# Fitting a nanobody to a cyanobacterial VHL beta domain protein

A site built from strands, loops and a short stretch of helix poses a mixed chemical problem: a binder has to cover hydrophobic side chains while supplying hydrogen bonds to the polar groups it takes out of water. Here the site belonged to a von Hippel-Lindau disease tumour suppressor beta domain-containing protein from Cyanophyceae. All structures and binding effects below were computed, and none was measured experimentally.

Target sequence: MSLKNCFWTSAVILGTFATLMPVPVLAQKKHPAEEIGIRSVNGNLSTSITFVNNRQQIVKVQWLDYRGKRKFYKTLSPSEQYDQQTYLTHPWLITDTSNNSLYLFFPDAQPRTIEIQ

Starting nanobody (VHH): QVQLQESGGGLVQPGGSLRLSCAASGSISNSDLVGWYRQTPGNQRELVATIISVYQKKYADSLKGRFTISRENAENTVYLQMNSLKPEDTAIYYCKYETLARVSDTRTYWGQGTQVTVSS

A model of the two together, with the target as the first chain:
Amino acid sequence: MSLKNCFWTSAVILGTFATLMPVPVLAQKKHPAEEIGIRSVNGNLSTSITFVNNRQQIVKVQWLDYRGKRKFYKTLSPSEQYDQQTYLTHPWLITDTSNNSLYLFFPDAQPRTIEIQ
Amino acid sequence: QVQLQESGGGLVQPGGSLRLSCAASGSISNSDLVGWYRQTPGNQRELVATIISVYQKKYADSLKGRFTISRENAENTVYLQMNSLKPEDTAIYYCKYETLARVSDTRTYWGQGTQVTVSS
């Protein structure tokens, strides 16, 4: 009977064990600036950024260092404000809690308030 | 909405120099990327140089040392200084402005292009 043939054929289709492979960690979405190598460079003009989280979700404030790598500085809850001393030539990255990029900002020569929306 | 206008192209002999200008109709943010690209018939536009802020520049490897990108924030203008020009530099040169601050709202603007012809 066809049942054994159907079962034998169904055993070949049991690629359902593909789910036993380790689930890869989803790749974090980089900001386009990170992919083109934007990074902090030494500068002589100190300044500041005040970050204000106007989102309903938590965000992370991260510095792009001299090698273009992220360095975590602060988690901001909704409505939280954070003052950060920096230099004109230092870009800052805002991510969600899964480290997907949301924004990139350079400081201004004058203190700057950035409302994250 | 940003509008870009290139100027400074033309005919030049090999070994000569040209300075291209890209004037923007609105303020250009320090957090946005401005660049020069060039295109020959039948090919895709290729990167020449980019600048973000006034400090971070990138060049196509084959052009480094001959071309210099610069930015004049007070004039809302980006420049490409081209020296030691060769016949293979003949192309239409395009200015590109790319908003980068917010990932979910990235916009790209192109100028109409300016022809550079290097011929004896």

Numbering runs sequentially along each chain, without an antibody scheme, and residues belong to the nanobody unless marked as the target's. Each replacement was compared with the baseline, meaning the best design up to that point.

## 1. Position 58 in CDR2

K to R at position 58 was predicted to be neutral. Lysine had only grazed target I36, whereas arginine hydrogen-bonded to that residue's backbone. A surface hydrogen bond competes with water, which may be why it brought no clear gain. K58 stayed.

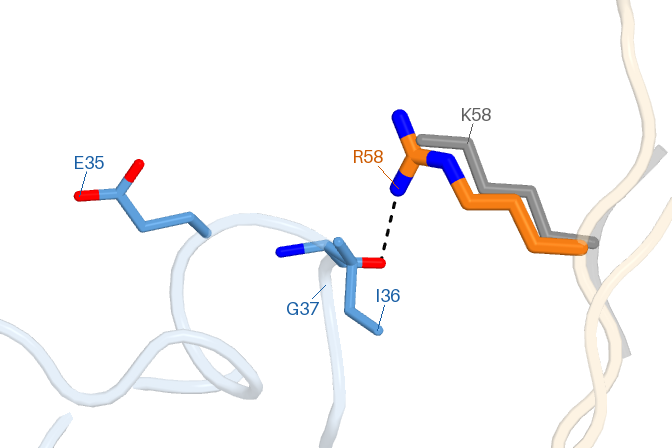
K to R at position 58, with the old side chain in gray, the new one in orange and target E35, I36 and G37 in blue. Only one of the repeated predictions is pictured each time, with dashes for its possible hydrogen bonds; the text goes by what most predictions agree on, which may be fewer bonds.

## 2. Position 31 in CDR1

S to L at position 31 underperformed in silico and was dropped. Serine had hydrogen-bonded to the backbone of target F106, which a leucine side chain cannot do. The leucine could not be placed reliably, so blaming the missing hydroxyl or the extra bulk remains an inference.

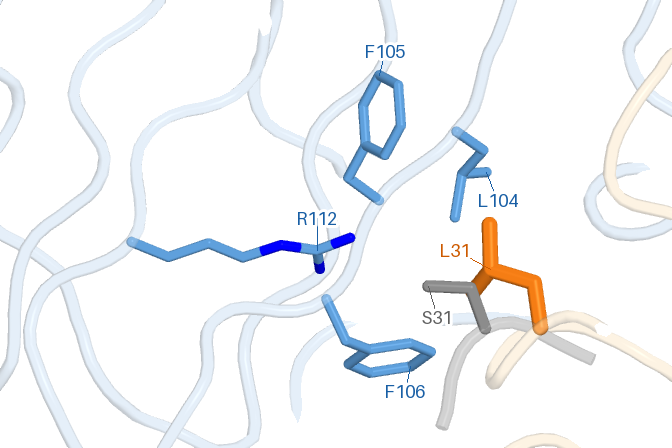
S to L at position 31, beside target L104, F105, F106 and R112.

## 3. Position 102 in CDR3

With R to L at position 102, the nanobody was predicted to bind more weakly. Arginine had rested against target Y103 and hydrogen-bonded to it, while leucine's placement was uncertain. A purely hydrocarbon side chain may have suited this spot poorly, and the baseline stood.

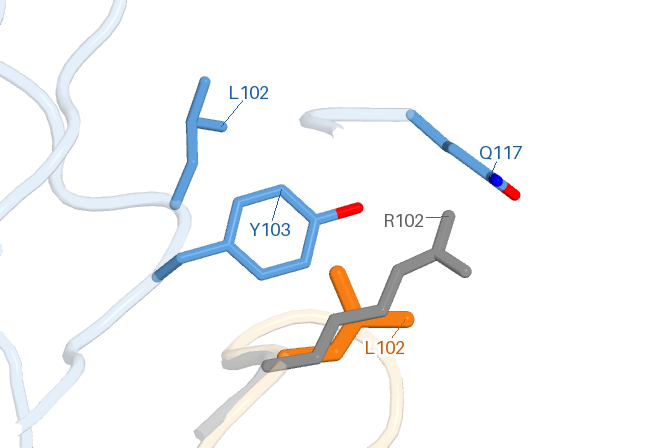
R to L at position 102, with target L102, Y103 and Q117.

## 4. Position 102 in CDR3

R to D at position 102 outperformed the baseline in silico and was carried forward. Aspartate still lay against target Y103 but lacked arginine's hydrogen bond, so the contacts alone did not explain the gain. The reversed charge may have helped, as may a shorter side chain with less flexibility to lose on binding.

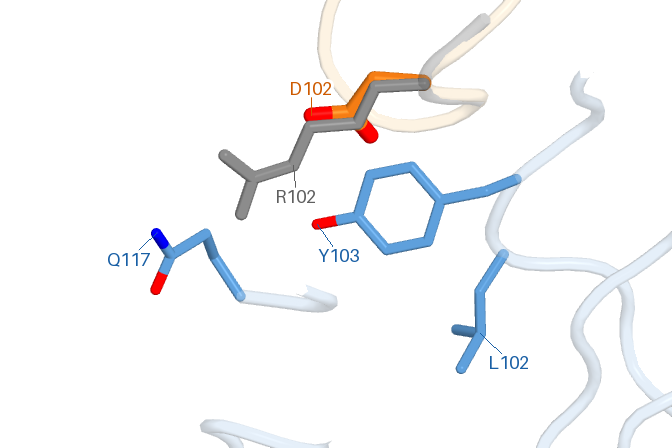
R to D at position 102, with target L102, Y103 and Q117.

## 5. Position 55 in CDR2

Y to H at position 55 left predicted binding about level with the new D102 baseline. Tyrosine had leaned on target loop residues L88 and T89, while the smaller histidine ring reached only T89. The contact with target L88 therefore looked dispensable, though Y55 stayed.

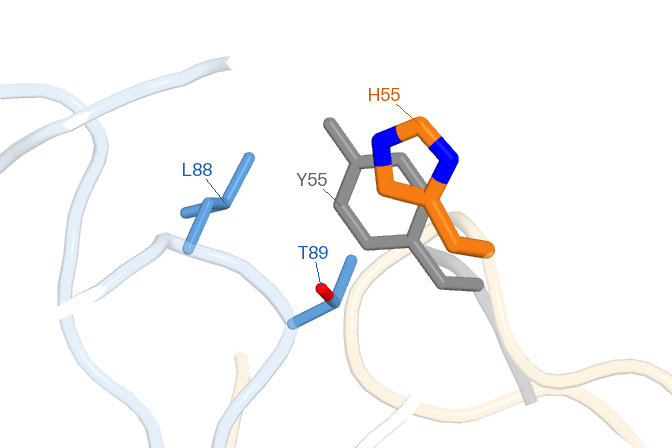
Y to H at position 55, near target L88 and T89.

## 6. Position 102 in CDR3

D to S at position 102 was predicted to be deleterious. Both residues touched target Y103, so the contacts did not separate them. Serine is small and polar but uncharged, which suggested that aspartate's charge contributed something beyond compactness. D102 was retained.

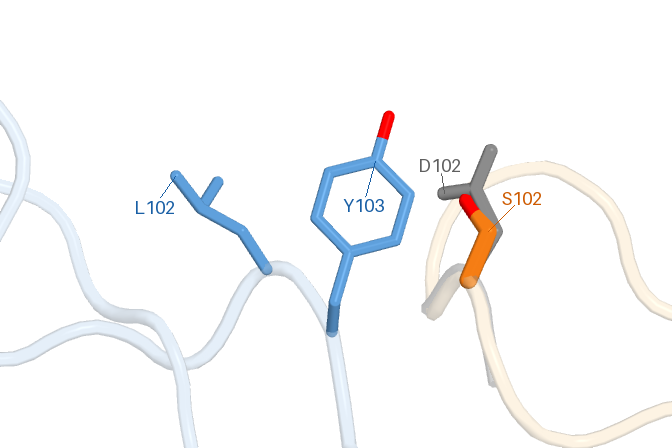
D to S at position 102, beside target L102 and Y103.

## 7. Position 28 in CDR1

I to L at position 28 was predicted to be neutral and was not adopted. Neither isomer made consistent contact with the target. Elsewhere, A101 gained contact with target F105, while N30 lost its hydrogen bond to target D108. These indirect shifts may have offset each other.

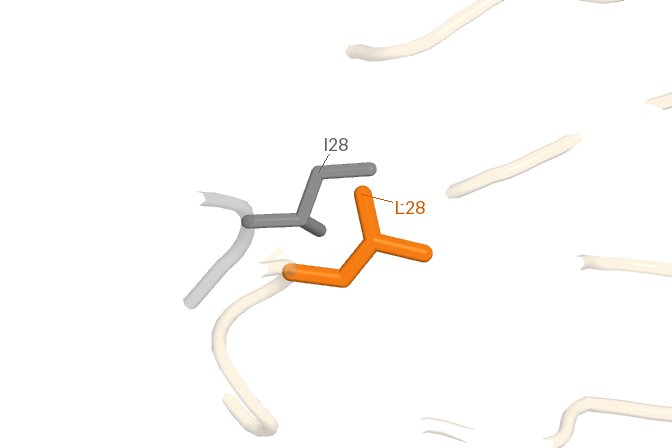
I to L at position 28, with no target residue near enough to be drawn.

## 8. Position 102 in CDR3

D to E at position 102 underperformed in silico, so aspartate stayed. Glutamate preserved the charge and the contact with target Y103. Q56 gained packing against target R39, and V103 against target K29, but N30 lost its hydrogen bond to target D108. Taken with the serine result, this suggested that the position favored a carboxylate held close to the backbone.

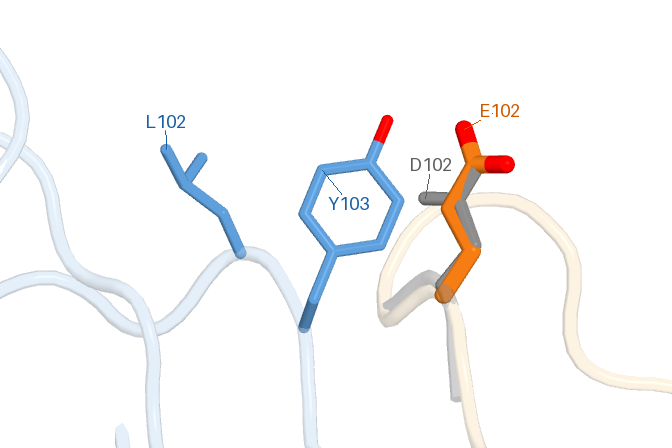
D to E at position 102, beside target L102 and Y103.

## 9. Position 56 in CDR2

The design carrying Q to D at position 56 was predicted to bind more weakly and was set aside. Glutamine had lain against target I38 and hydrogen-bonded to the backbone of target R39. Aspartate only brushed both residues. It was probably too short, and its carboxylate cannot donate a hydrogen bond as an amide can.

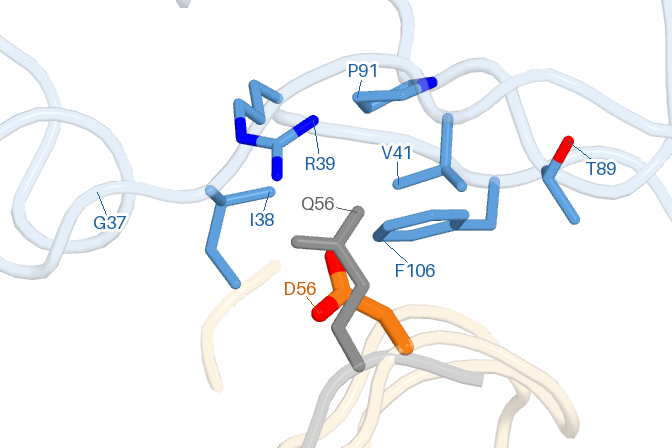
Q to D at position 56, among target residues including I38, R39 and F106.

## 10. Position 103 in CDR3

V to L at position 103 was predicted to be deleterious and was not kept. Valine had nestled against target H31, S101 and L102, pairing backbone to backbone with the last of these. Leucine kept all of that and reached target P32, but the A101 backbone lost its hydrogen bond to target H31. The longer side chain may have nudged the loop out of position.

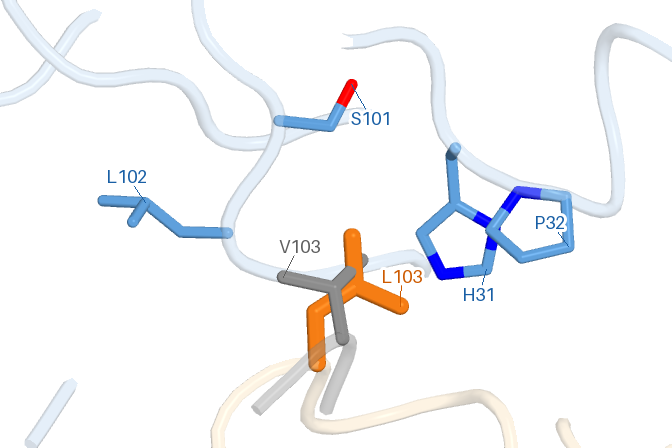
V to L at position 103, with target H31, P32, S101 and L102.

## 11. Position 53 in CDR2

S to R at position 53 underperformed in silico by a large margin. Arginine kept serine's contact with target F106 and added a hydrogen bond to the backbone of target P107, while Y55 lost contact with target L88. That loss had been tolerated in trial 5, so arginine's bulk or charge seemed the likelier cause. S53 remained.

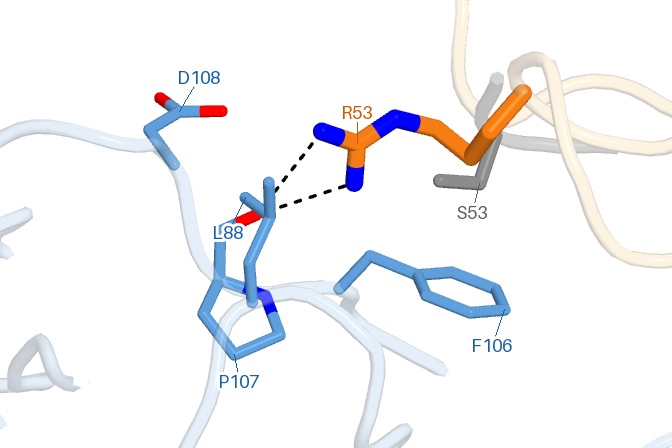
S to R at position 53, near target L88, F106, P107 and D108.

## 12. Position 101 in CDR3

With A to R at position 101, the nanobody was predicted to bind more weakly. Alanine's backbone had hydrogen-bonded to target H31 and to the backbone of target L104. Arginine preserved those bonds and lay against target F105, so no lost contact explained the result. A large side chain may be costly where the backbones approach so closely, and alanine stayed.

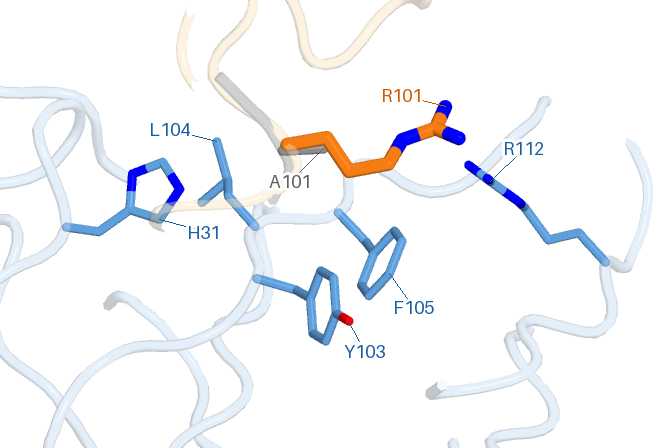
A to R at position 101, with target H31, Y103, L104, F105 and R112.

## 13. Position 55 in CDR2

Y to F at position 55 was predicted to be neutral, leaving the baseline unchanged. Phenylalanine covered target L88 and T89 just as tyrosine had, which implied that the tyrosine hydroxyl added little.

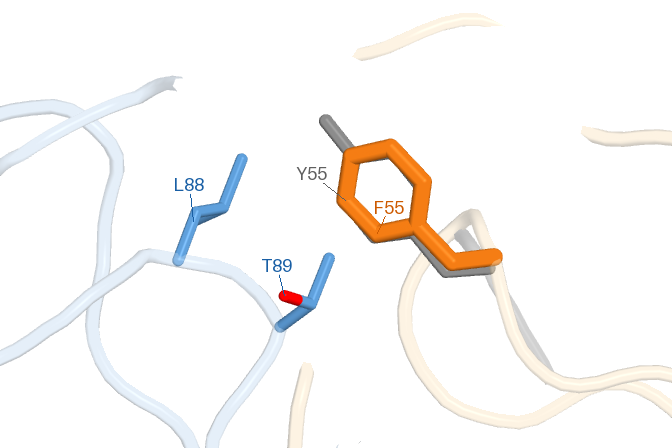
Y to F at position 55, near target L88 and T89.

## 14. Position 101 in CDR3

A to L at position 101 was predicted to be strongly deleterious and was discarded. Leucine kept the backbone pairing with target L104 and touched target F105, but alanine's backbone hydrogen bond to target H31 disappeared. A new bond from S31 to the backbone of target L104 did not compensate. As with arginine, limited room was a plausible explanation.

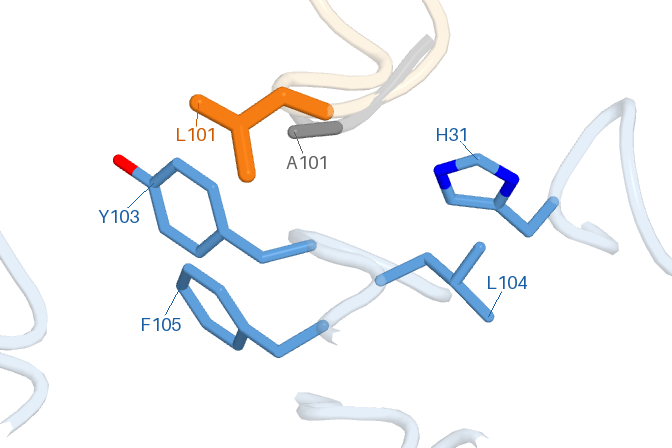
A to L at position 101, with target H31, Y103, L104 and F105.

## 15. Position 55 in CDR2

With Y to S at position 55, the nanobody was predicted to bind more tightly, and S55 joined D102 in the baseline. Serine kept the contact with target T89 but not target L88, and L33 lost contact with target I36. These losses did not explain the gain. Since tyrosine, histidine and phenylalanine had fared alike, a ring here may have carried a cost that serine avoided.

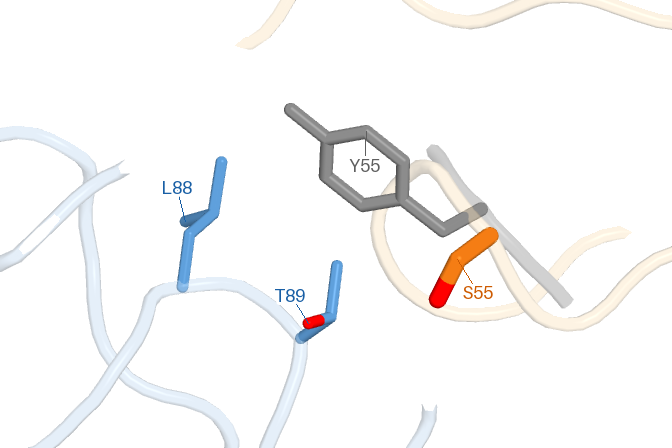
Y to S at position 55, near target L88 and T89.

## 16. Position 100 in CDR3

L to V at position 100 underperformed the updated baseline in silico. Both residues hydrogen-bonded to target H31 through their backbone, but only leucine also packed against it. Valine, a carbon shorter, probably lacked the reach, and L100 was retained.

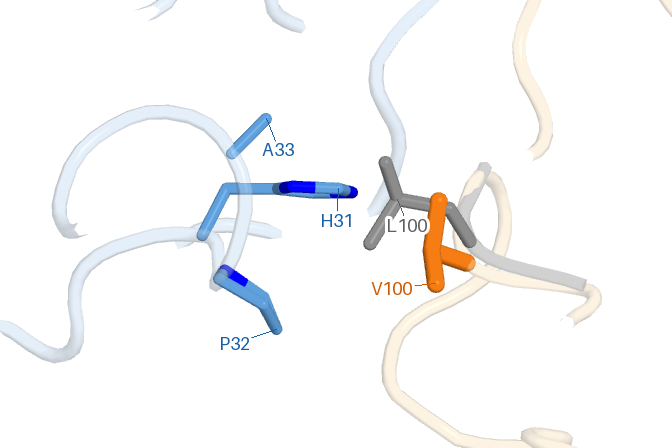
L to V at position 100, beside target H31, P32 and A33.

## 17. Position 103 in CDR3

V to E at position 103 was predicted to be deleterious and was dropped. Glutamate kept valine's contacts and added a salt bridge with target K29, a hydrogen bond to target S101 and packing against target P32. L33 also regained contact with target I36. The cost of stripping water from a carboxylate may have outweighed these additions.

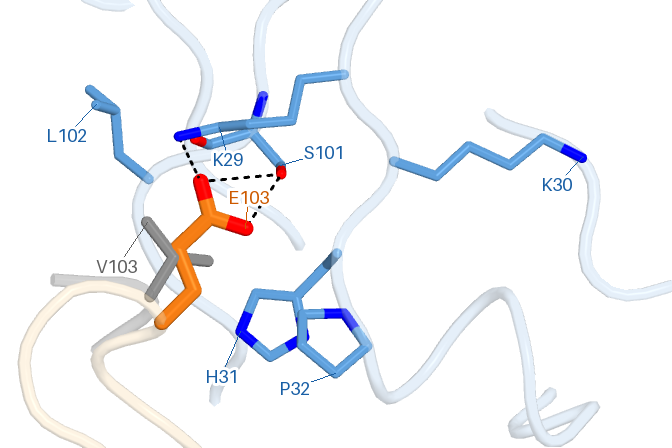
V to E at position 103, among target residues including K29, H31, P32 and S101.

## 18. Position 31 in CDR1

S to N at position 31 underperformed in silico. Asparagine traded serine's bond to the backbone of target F106 for hydrogen bonds to target R112 and the backbone of target L104, plus contact with target F105. With leucine also disfavored, a small hydroxyl reaching the original partner seemed the better fit. S31 stayed.

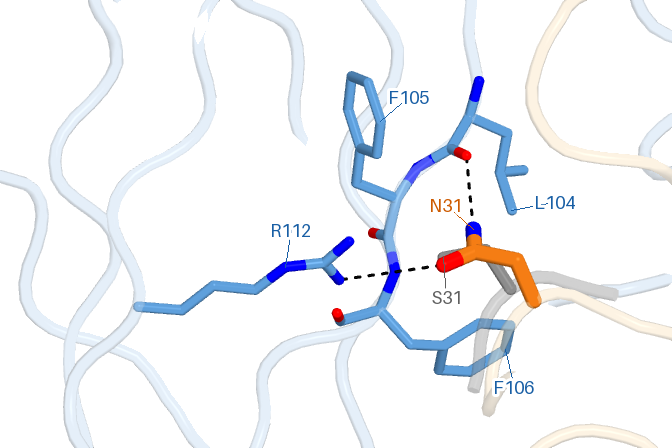
S to N at position 31, beside target L104, F105, F106 and R112.

## 19. Position 103 in CDR3

V to I at position 103 was predicted to be neutral, so valine remained. Isoleucine preserved valine's contacts and also reached target K29 and P32. Unlike leucine and glutamate, valine and isoleucine branch at the beta carbon. That shape favors an extended backbone and may have supported the pairing with target L102.

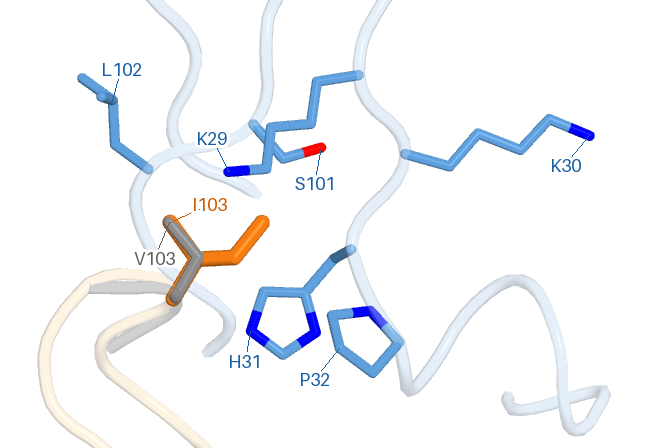
V to I at position 103, among target residues including K29, H31, P32 and L102.

## The resulting design

The best design combined R to D at position 102 with Y to S at position 55. It outperformed the starting nanobody in silico by a wide margin, and its interface was predicted with moderate confidence.

Final sequence: QVQLQESGGGLVQPGGSLRLSCAASGSISNSDLVGWYRQTPGNQRELVATIISVSQKKYADSLKGRFTISRENAENTVYLQMNSLKPEDTAIYYCKYETLADVSDTRTYWGQGTQVTVSS

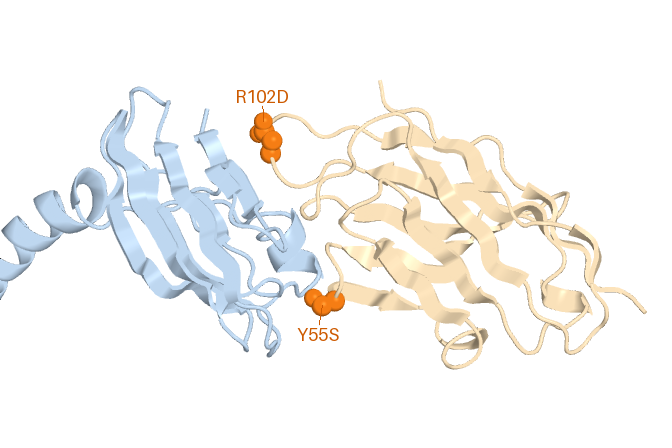
The whole final complex, with the target in pale blue, the nanobody in pale orange and the changed side chains, S55 and D102, as orange spheres.

## What this target wants from a binder

The predictions favored a CDR3 that paired its backbone with target L102 and L104 while also engaging target H31. Among the residues tried, that meant leucine for reach at position 100, a small alanine at 101, a short acidic side chain at 102 and a beta-branched hydrophobic residue at 103.

In CDR1, the preferred design bonded S31 to the backbone of target F106 and N30 to target D108. In CDR2, I52 and Q56 covered target I38 and F106, Q56 also bonded to the backbone of target R39, and V54 met target L88. Serine was favored at positions 53 and 55, while positions 30, 52 and 54 were never varied.

The predictions argued most strongly against arginine at position 53 and leucine at 101. They also disfavored arginine at 101, larger residues at 31, aspartate at 56, valine at 100, and leucine or glutamate at 103. Added contacts alone were a poor guide to predicted binding, since both beneficial replacements made a side chain smaller.